Supplementary note: sequential mutation of an 85-residue minibinder against a nuclear transport factor 2 family protein

The target was a nuclear transport factor 2 family protein from an unclassified Nostoc, and its sequence may be one domain of the full protein.

Target sequence: MANIRELMTTYYKSGTERDWSTWLSLLDDKIIVDEQLAGHLEGIESMRTLSKNLVKHYSKFEIKPTYMIVEGDEVCTAWVIDAITDTGVPIHAVGANFCRFQDNKIVYMQNFHDTIPFASDTAYKKLRH

Starting binder sequence: MDEELVEKLKEKFLVKEIFYYPKFGMFFVKRYFPTEEAYEKFKDAIEKEVAKVEKAKVFVLEIGPEELSPEEVEEIERRDKEAAS

Predicted starting complex, target first:
Amino acid sequence: MANIRELMTTYYKSGTERDWSTWLSLLDDKIIVDEQLAGHLEGIESMRTLSKNLVKHYSKFEIKPTYMIVEGDEVCTAWVIDAITDTGVPIHAVGANFCRFQDNKIVYMQNFHDTIPFASDTAYKKLRH
Amino acid sequence: MDEELVEKLKEKFLVKEIFYYPKFGMFFVKRYFPTEEAYEKFKDAIEKEVAKVEKAKVFVLEIGPEELSPEEVEEIERRDKEAAS
Repeated sequence: MANIRELMTTYYKSGTERDWSTWLSLLDDKIIVDEQLAGHLEGIESMRTLSKNLVKHYSKFEIKPTYMIVEGDEVCTAWVIDAITDTGVPIHAVGANFCRFQDNKIVYMQNFHDTIPFASDTAYKKLRH
Repeated sequence: MDEELVEKLKEKFLVKEIFYYPKFGMFFVKRYFPTEEAYEKFKDAIEKEVAKVEKAKVFVLEIGPEELSPEEVEEIERRDKEAAS
């Protein structure tokens, strides 16, 4: 629905703009995340850690949705990452995100993406710890 | 139809994994590509195959050879070379 689409759009915009207060406000405290490289994550504190690591290890981490379909309380988004590491290395990757909402908060998220752009990126490997 | 298509695509294109969301009409396919030419030919071919399903979209995600067994890598490289001939 339009509300879910707006919430999801805000998620990507706030992440790109490094507005972590807004970004975290969209997440349920007990969020479950299945990230392709980082694995299974539980709880909003793991996402708070992710946000700090993004600031620490990337001078730019832009995620642009390119295709988004909402069905009920679920949304699937194709996206493109344009990032620059803290050492100036550009990264361009394609991926997708599935989210389920409850009470206007993301309760489940699944991410999958190109892994080759990140193969030598030690910063990405540290996003989880 | 959709499950049969997914299995057909995995076998035909040696795809490691497909995330198919029928309610969204979206296919996300994960595959290793030994060369840029192999990637481009694969993308063109799988997009044409998926286009037979109205309103479906496919998104190709690259993975490295370390996510595969040596046998899987060898088969992909062999099949992609044959497809180029």

Every structure and every outcome below was computed from modelled interfaces; none was measured.

The first mutant carried Tyr21→Glu in strand 1 of the binder, Leu61→Thr in strand 3 and Glu67→Arg in a loop. The starting design served as the template, and its modelled pose was too uncertain for contacts to be assigned to any of the three residues. The model suggested that the three mutations together left affinity for the target lower than before, so the template was kept. The mutant had no reliable pose either. Threonine is smaller and more polar than leucine, and Glu67→Arg reversed a charge; either change may have contributed, but the contacts could not show which.

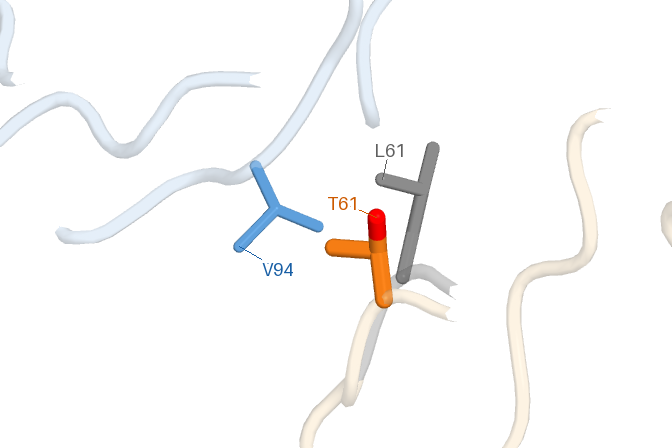
Close-up of Leu61→Thr, with the old binder laid onto the new pose, near target Val94; the old side chain is gray, the new one orange and the target blue. In every panel, a dashed line is a polar contact in that particular model; the description keeps to bonds found in a majority of the models.

The second mutant combined Phe19→Ile in strand 1 with Phe24→Ser and Ile63→Leu, both in loops. The template again offered no dependable contacts for these positions. The predicted verdict was an impaired binder, and the mutations were dropped. No trustworthy pose emerged. Two aromatic rings had been lost, one of them to a small polar residue, which probably reduced the apolar surface available for binding.

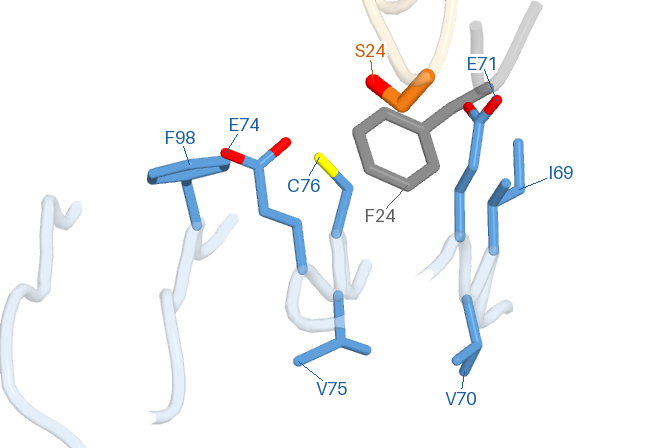
Close-up of Phe24→Ser, with target residues including Ile69, Glu71, Glu74, Cys76 and Phe98.

The third mutant paired Phe59→Ile in strand 3 with Ile63→Met in a loop, both starting from positions without assignable contacts. With these mutations in place, the binder's predicted affinity was preserved, and the template stayed unchanged. Ile59 made only slight contact with target Ala78, and Met63 only grazed Thr115 and Ile116. All the side chains exchanged were apolar, which may be why little changed.

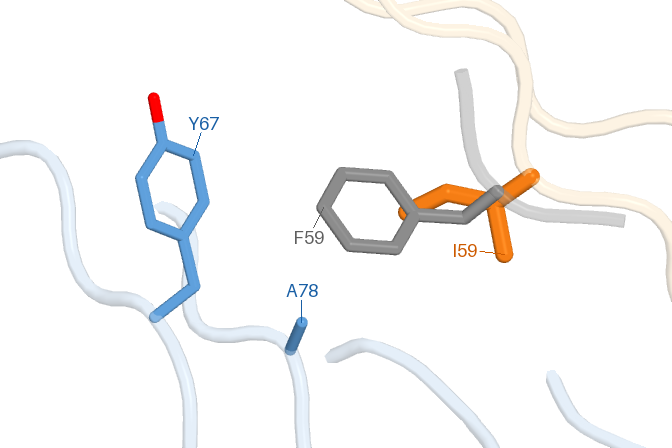
Close-up of Phe59→Ile, with target residues Tyr67 and Ala78.

The fourth mutant carried Tyr21→Asn in strand 1, Lys30→Asp in strand 2 and Leu61→Phe in strand 3. Their earlier contacts were likewise unresolved. The complex with this binder was predicted to be no different in strength from that of the template, which was retained. Phe61 lay against target Val94, Gly95, Ala96, Phe112 and His113, and Asp30 hydrogen-bonded to Gln36, while Asn21 made only marginal contact with Glu74 and Phe98. The apolar and aromatic surroundings plausibly suited Phe61, but these contacts brought no predicted net gain.

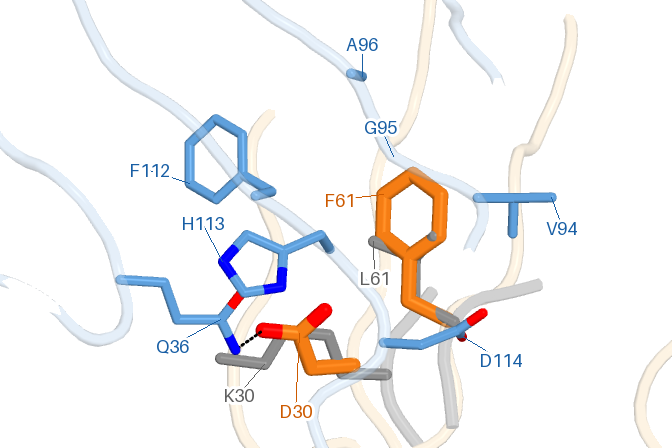
Close-up of Leu61→Phe and Lys30→Asp, with target residues including Gln36, Val94, Phe112 and His113.

The fifth mutant joined Lys23→Met in a loop to Leu61→Met in strand 3. Neither original residue had a reliably placed contact. The pair yielded a binder predicted to grip the target less firmly than the template, so neither mutation was carried forward. Methionine removed the positive charge at position 23, but the mutant's pose was also uncertain and the cause could not be read from contacts.

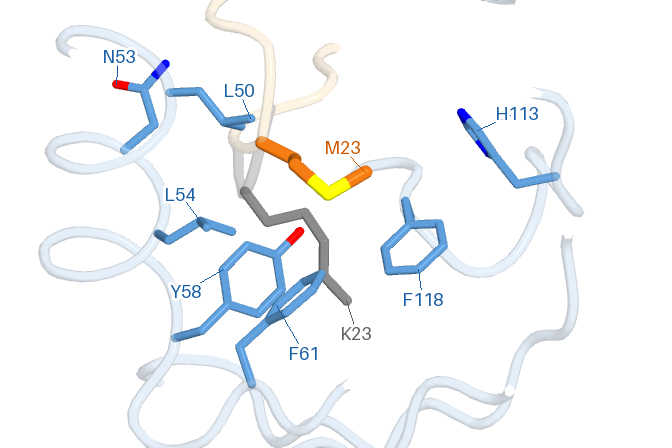
Close-up of Lys23→Met, with the old binder laid onto the new pose, near target residues including Leu50, Tyr58, Phe61 and His113.

The sixth mutant introduced Tyr21→Lys in strand 1 and Glu66→Met in a loop, again at positions without settled contacts in the template. Together they increased the binder's predicted affinity for the target, and both were carried into a new template. Lys21 now lay against target Phe98, and Met66 touched Ala119 only lightly. The long aliphatic part of lysine can cover an aromatic ring, a likely benefit, although the share owed to each mutation remained unknown.

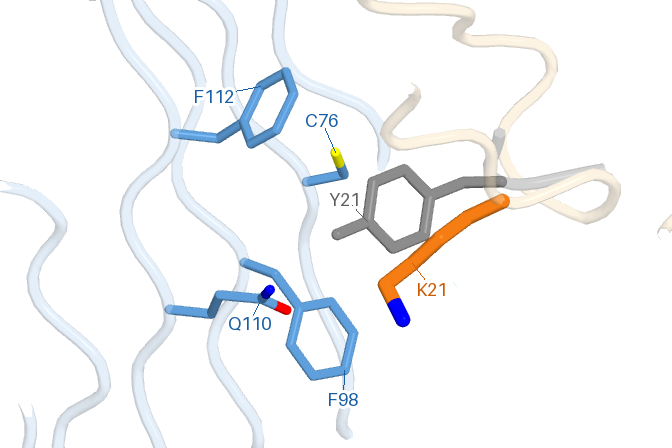
Close-up of Tyr21→Lys, with target residues Cys76, Phe98, Gln110 and Phe112.

The seventh mutant carried Lys23→Arg and Leu61→Ile. In the template, Lys23 packed against target Glu71 and Glu74 and formed a salt bridge with Glu74, while Leu61 covered Val94, Gly95, Phe112 and His113. The model suggested that the pair left affinity lower than before, and the template was kept. The confident pose was lost. Since arginine kept the positive charge and isoleucine stayed apolar, simple chemistry did not explain the result.

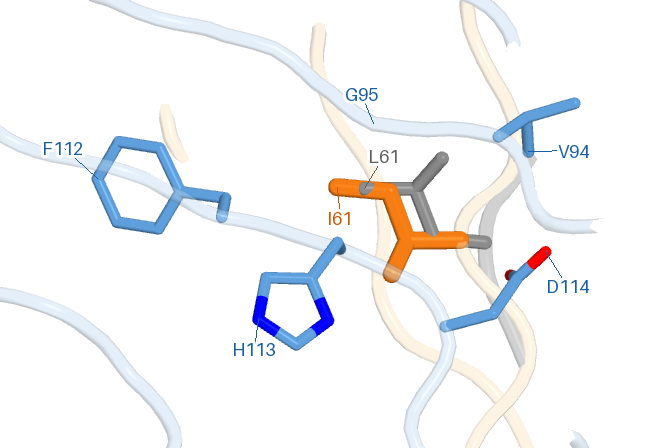
Close-up of Leu61→Ile, with target residues Val94, Gly95, Phe112, His113 and Asp114.

The eighth mutant combined Lys57→Arg in strand 3 with Glu67→Asp in a loop. Lys57 had packed on target Tyr67, and Glu67 had both packed on and hydrogen-bonded to Thr115. The predicted verdict was an equivalent binder, and the template did not change. Arg57 and Asp67 reproduced those contacts. Elsewhere, Ile63 gained packing on Thr115, while Met26 and Lys30 lost theirs on Ala78 and Gln36. Both mutations preserved charge, which probably accounts for the small effect.

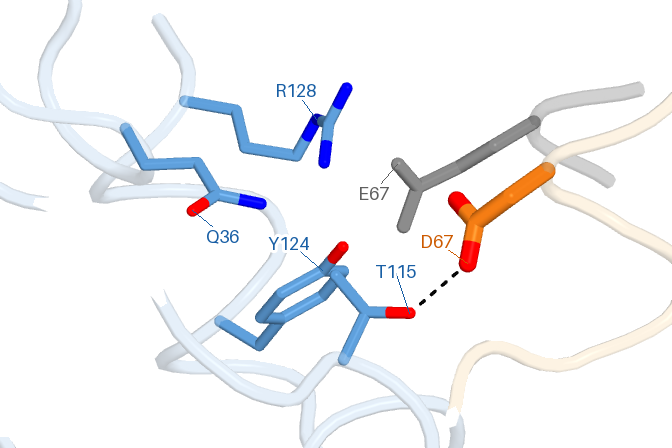
Close-up of Glu67→Asp, with target residues Gln36, Thr115, Tyr124 and Arg128.

The ninth mutant joined Phe24→Thr in a loop to Leu61→Ile in strand 3. Phe24 had covered target Ile69, Glu71, Glu74, Val75, Cys76 and Phe98; Leu61 still had the contacts described above. With both mutations made, predicted affinity climbed, and both entered the template. Thr24 kept Ile69, Glu74 and Cys76, and Ile61 kept Phe112 and His113. Lys21 gained packing on Cys76 and a hydrogen bond to Gln110, while the salt bridge of Lys23 moved from Glu74 to Asp73. Packing by Glu17 on Phe112 and by Phe19 on Ala96 was lost. The gain at Lys21 may have offset the lost surface, but the two mutations were not separated.

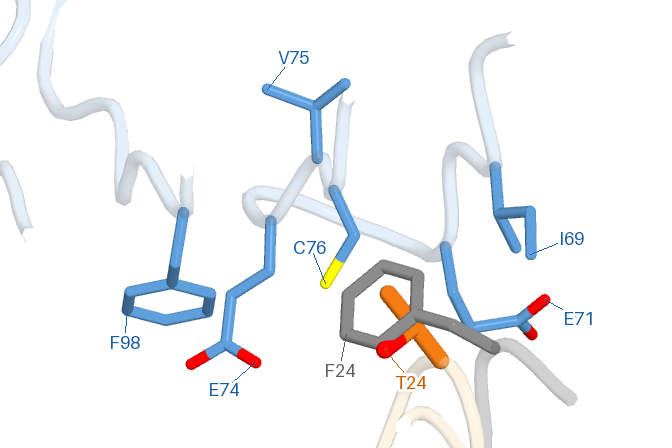
Close-up of Phe24→Thr, with target residues Ile69, Glu71, Glu74, Val75, Cys76 and Phe98.

The tenth mutant carried Lys21→Phe in strand 1 and Phe59→Leu in strand 3. Lys21 had packed on target Cys76 and Phe98 and hydrogen-bonded to Gln110; Phe59 had lain against Ala78, Val94, Gly95 and Ala96. The complex was predicted to be looser than with the template, which was retained. Phe21 kept its packing and added Phe112 but lost the hydrogen bond, and Leu59 kept only Ala78 and Ala96. The loss of polar pairing and aromatic surface was a likely cause.

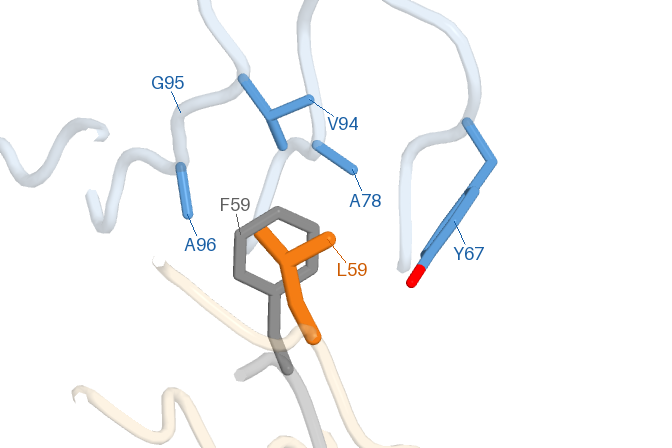
Close-up of Phe59→Leu, with target residues Tyr67, Ala78, Val94, Gly95 and Ala96.

The eleventh mutant paired Phe19→Leu with Lys21→Arg, both in strand 1. Phe19 had packed on target Phe112, and Lys21 had its packing and its hydrogen bond to Gln110. The result was a binder predicted to grip the target less firmly than the template, so both mutations were set aside. Leu19 stayed on Phe112, but Arg21 lost the hydrogen bond and came near target Arg100. Repulsion between like charges probably contributed. Phe59 also lost Gly95 and Ala96, and the backbone of Glu62 lost its hydrogen bond to Asp114, despite minor packing gains elsewhere.

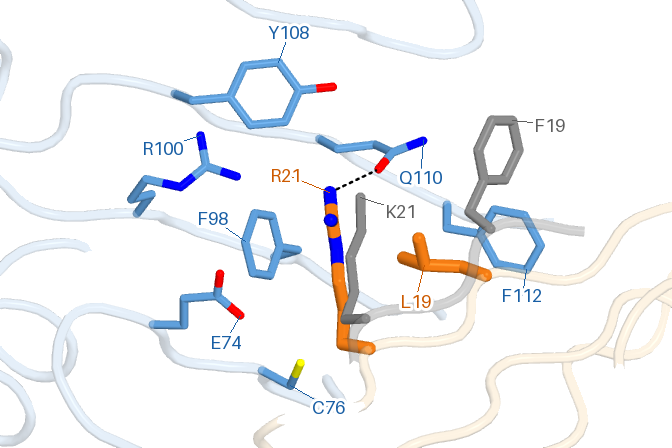
Close-up of Lys21→Arg and Phe19→Leu, with target residues including Cys76, Phe98, Arg100, Gln110 and Phe112.

The twelfth mutant carried Lys23→Arg in a loop, Lys30→His in strand 2 and Glu62→Arg in strand 3. Lys23 had packed on target Glu71 and Glu74 and bridged to Asp73; Lys30 had brushed Gln36 and Phe112; Glu62 had packed on Ile116 and made backbone hydrogen bonds to Asp114 and Thr115. Together the mutations increased predicted affinity, and all three joined the template. Arg23 formed salt bridges with both Asp73 and Glu74 and hydrogen-bonded to the backbone of Glu71. His30 packed on Phe112, and position 62 kept its backbone bonds but lost Ile116. Arginine's charge probably suited the acidic patch, though its separate effect was not tested.

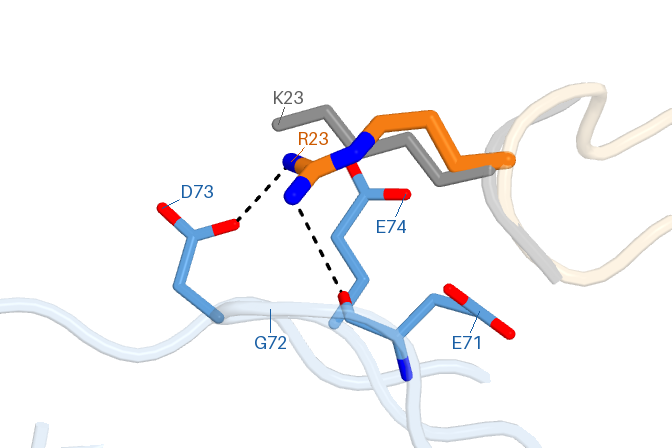
Close-up of Lys23→Arg, with target residues Glu71, Gly72, Asp73 and Glu74.

The thirteenth mutant combined Val15→Ala in a loop with Tyr39→Leu in helix 2. Neither original residue had a lasting contact with the target. The model suggested that the pair left affinity where it was, and the template stood. The new residues also lacked steady contacts, consistent with positions away from the interface.

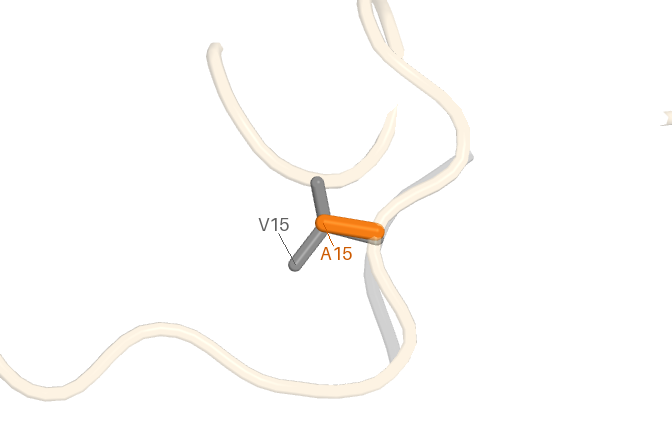
Close-up of Val15→Ala, with no target residue near enough to be drawn.

The fourteenth mutant carried Thr24→Lys and Glu67→Gly, both in loops. Thr24 had packed on target Ile69, Glu71 and Cys76, and Glu67 had formed a salt bridge with Arg128. The predicted verdict was a severely impaired binder, and the template was kept. The confident pose disappeared. Glycine could not supply the charge that had paired with Arg128, a probable part of the loss, but the damage could not be divided between the two mutations.

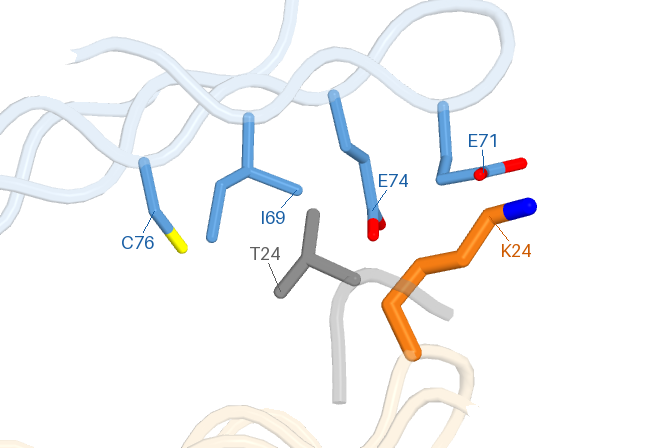
Close-up of Thr24→Lys, with the mutant laid onto the earlier design's pose, near target residues Ile69, Glu71, Glu74 and Cys76.

The fifteenth mutant joined Lys8→Glu in helix 1 to Met66→Glu in a loop, the latter restoring the starting residue. Neither template residue had a steady contact with the target. With both mutations in place, predicted affinity climbed, and they were carried forward. Glu8 still made no steady contact, and Glu66 only skimmed Thr115. The contacts did not explain the gain.

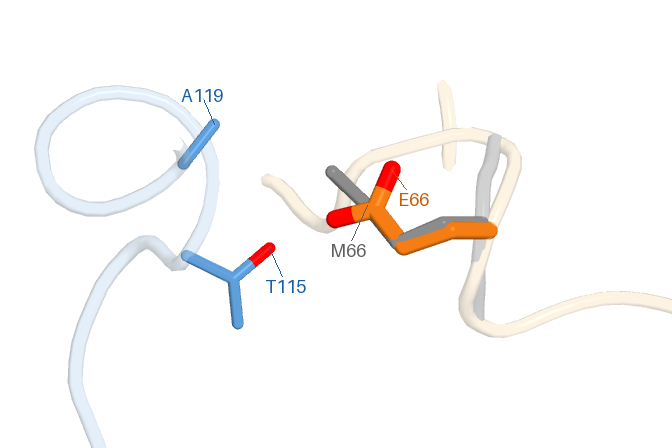
Close-up of Met66→Glu, with target residues Thr115 and Ala119.

The sixteenth mutant replaced two aromatic residues, Phe19→Tyr in strand 1 and Phe59→Tyr in strand 3. Phe19 had packed on target Gln110 and Phe112, and Phe59 on Ala78, Val94, Gly95 and Ala96. The complex was predicted to be far looser than with the template, which remained in place. Tyr19 kept only Phe112. Tyr59 lost Val94, though it gained a hydrogen bond to the backbone of Gly95. The added polar groups may have suited these largely apolar contacts poorly, but the size of the drop was not explained.

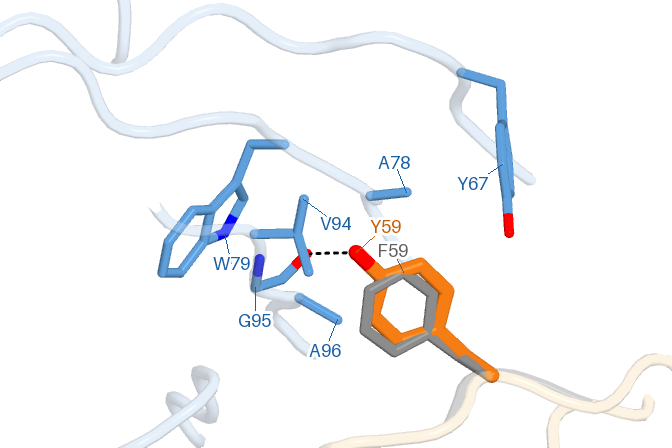
Close-up of Phe59→Tyr, with target residues Tyr67, Ala78, Trp79, Val94, Gly95 and Ala96.

The seventeenth mutant changed three loop residues: Arg23→Lys, Thr24→Asn and Ile63→Glu. Arg23 had engaged target Glu71, Asp73 and Glu74; Thr24 had packed on Ile69, Glu71 and Cys76; Ile63 had lightly touched Thr115 and Ile116. The binder was predicted to grip the target far less firmly than the template, and none of the mutations was kept. No confident pose remained. Placing a charge at the formerly apolar position 63 may have been costly, but the three effects could not be separated.

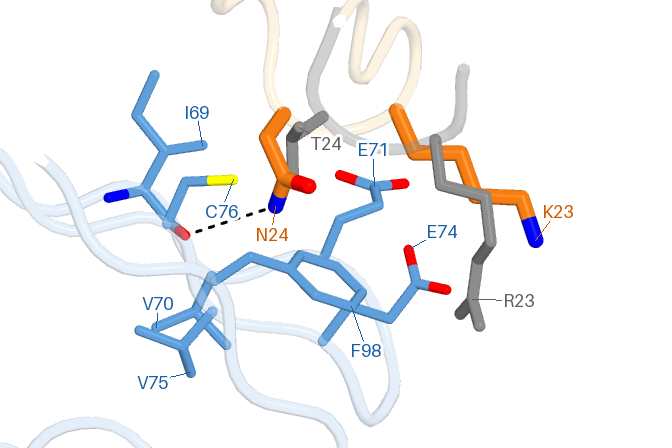
Close-up of Thr24→Asn and Arg23→Lys, with target residues including Ile69, Glu71, Glu74, Cys76 and Phe98.

The eighteenth mutant carried Phe59→Met and Arg62→Met in strand 3 and Ile63→Val in a loop. Phe59 had its four packing partners, Arg62 packed on target Asp114 and made backbone hydrogen bonds to Asp114 and Thr115, and Ile63 touched Thr115 and Ile116 slightly. Together the mutations decreased predicted affinity, and the template was retained. Met59 kept Ala78 and Ala96 but lost Val94 and Gly95, while positions 62 and 63 kept their contacts. Lys57 also lost its packing on Tyr67. The missing aromatic surface at position 59 was the likeliest visible cause.

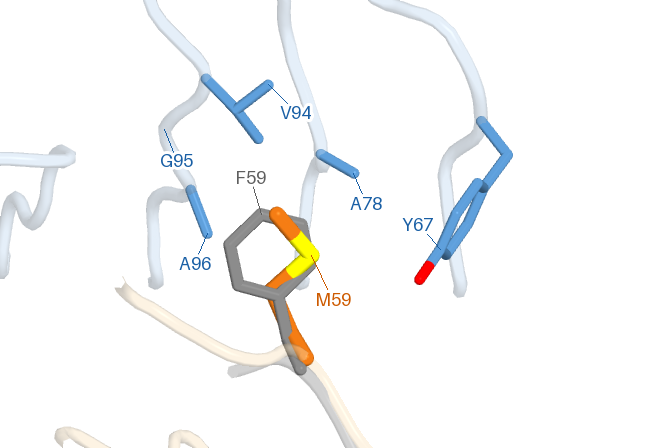
Close-up of Phe59→Met, with target residues Tyr67, Ala78, Val94, Gly95 and Ala96.

The overall best design was therefore the fifteenth mutant, predicted to bind far better than the starting design. It differed from the start by Lys8→Glu, Tyr21→Lys, Lys23→Arg, Phe24→Thr, Lys30→His, Leu61→Ile and Glu62→Arg.

Final binder sequence: MDEELVEELKEKFLVKEIFYKPRTGMFFVHRYFPTEEAYEKFKDAIEKEVAKVEKAKVFVIRIGPEELSPEEVEEIERRDKEAAS

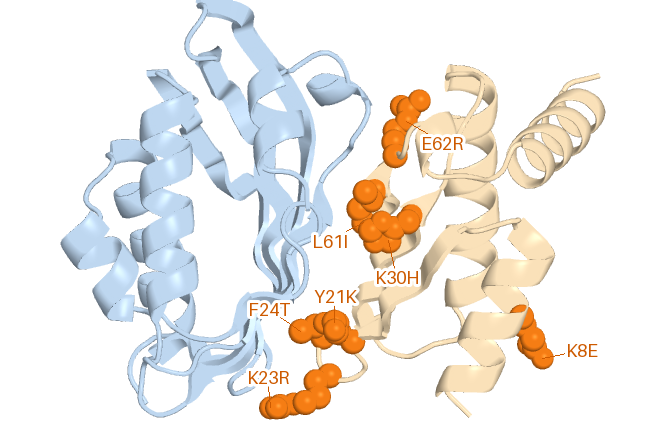
The whole final complex, with the target pale blue, the binder pale orange and the side chains that differ from the start shown as orange spheres.

For this target, the predictions favored an apolar and aromatic core framed by matched charges. Phenylalanine was preferred at positions 19 and 59, where it met target Phe112 and the Ala78, Val94, Gly95 and Ala96 surface; no replacement improved the prediction, although each was tested alongside other mutations. Position 61 favored an apolar residue against Phe112 and His113, but the choice between leucine and isoleucine depended on context. Position 63 was best left apolar. Unvaried Phe28 also packed on Cys76, Ala96, Phe98 and Phe112.

Lysine was favored at position 21, where it combined packing on Cys76 and Phe98 with a hydrogen bond to Gln110; phenylalanine and arginine both lost that bond. A positive charge at position 23 suited target Glu71, Asp73 and Glu74, and Lys55 added a salt bridge to Glu71. Arginine at 23 appeared in both a weaker and a stronger mutant, so its advantage remained conditional. Threonine was the best residue seen at position 24, and an acidic residue at 67 suited Thr115 and Arg128. The predictions advised against polar additions to the aromatic core, positive charge near target Arg100 and loss of the acidic side chain at position 67. Because every mutant carried more than one mutation, these preferences remain inferences for single-mutation tests.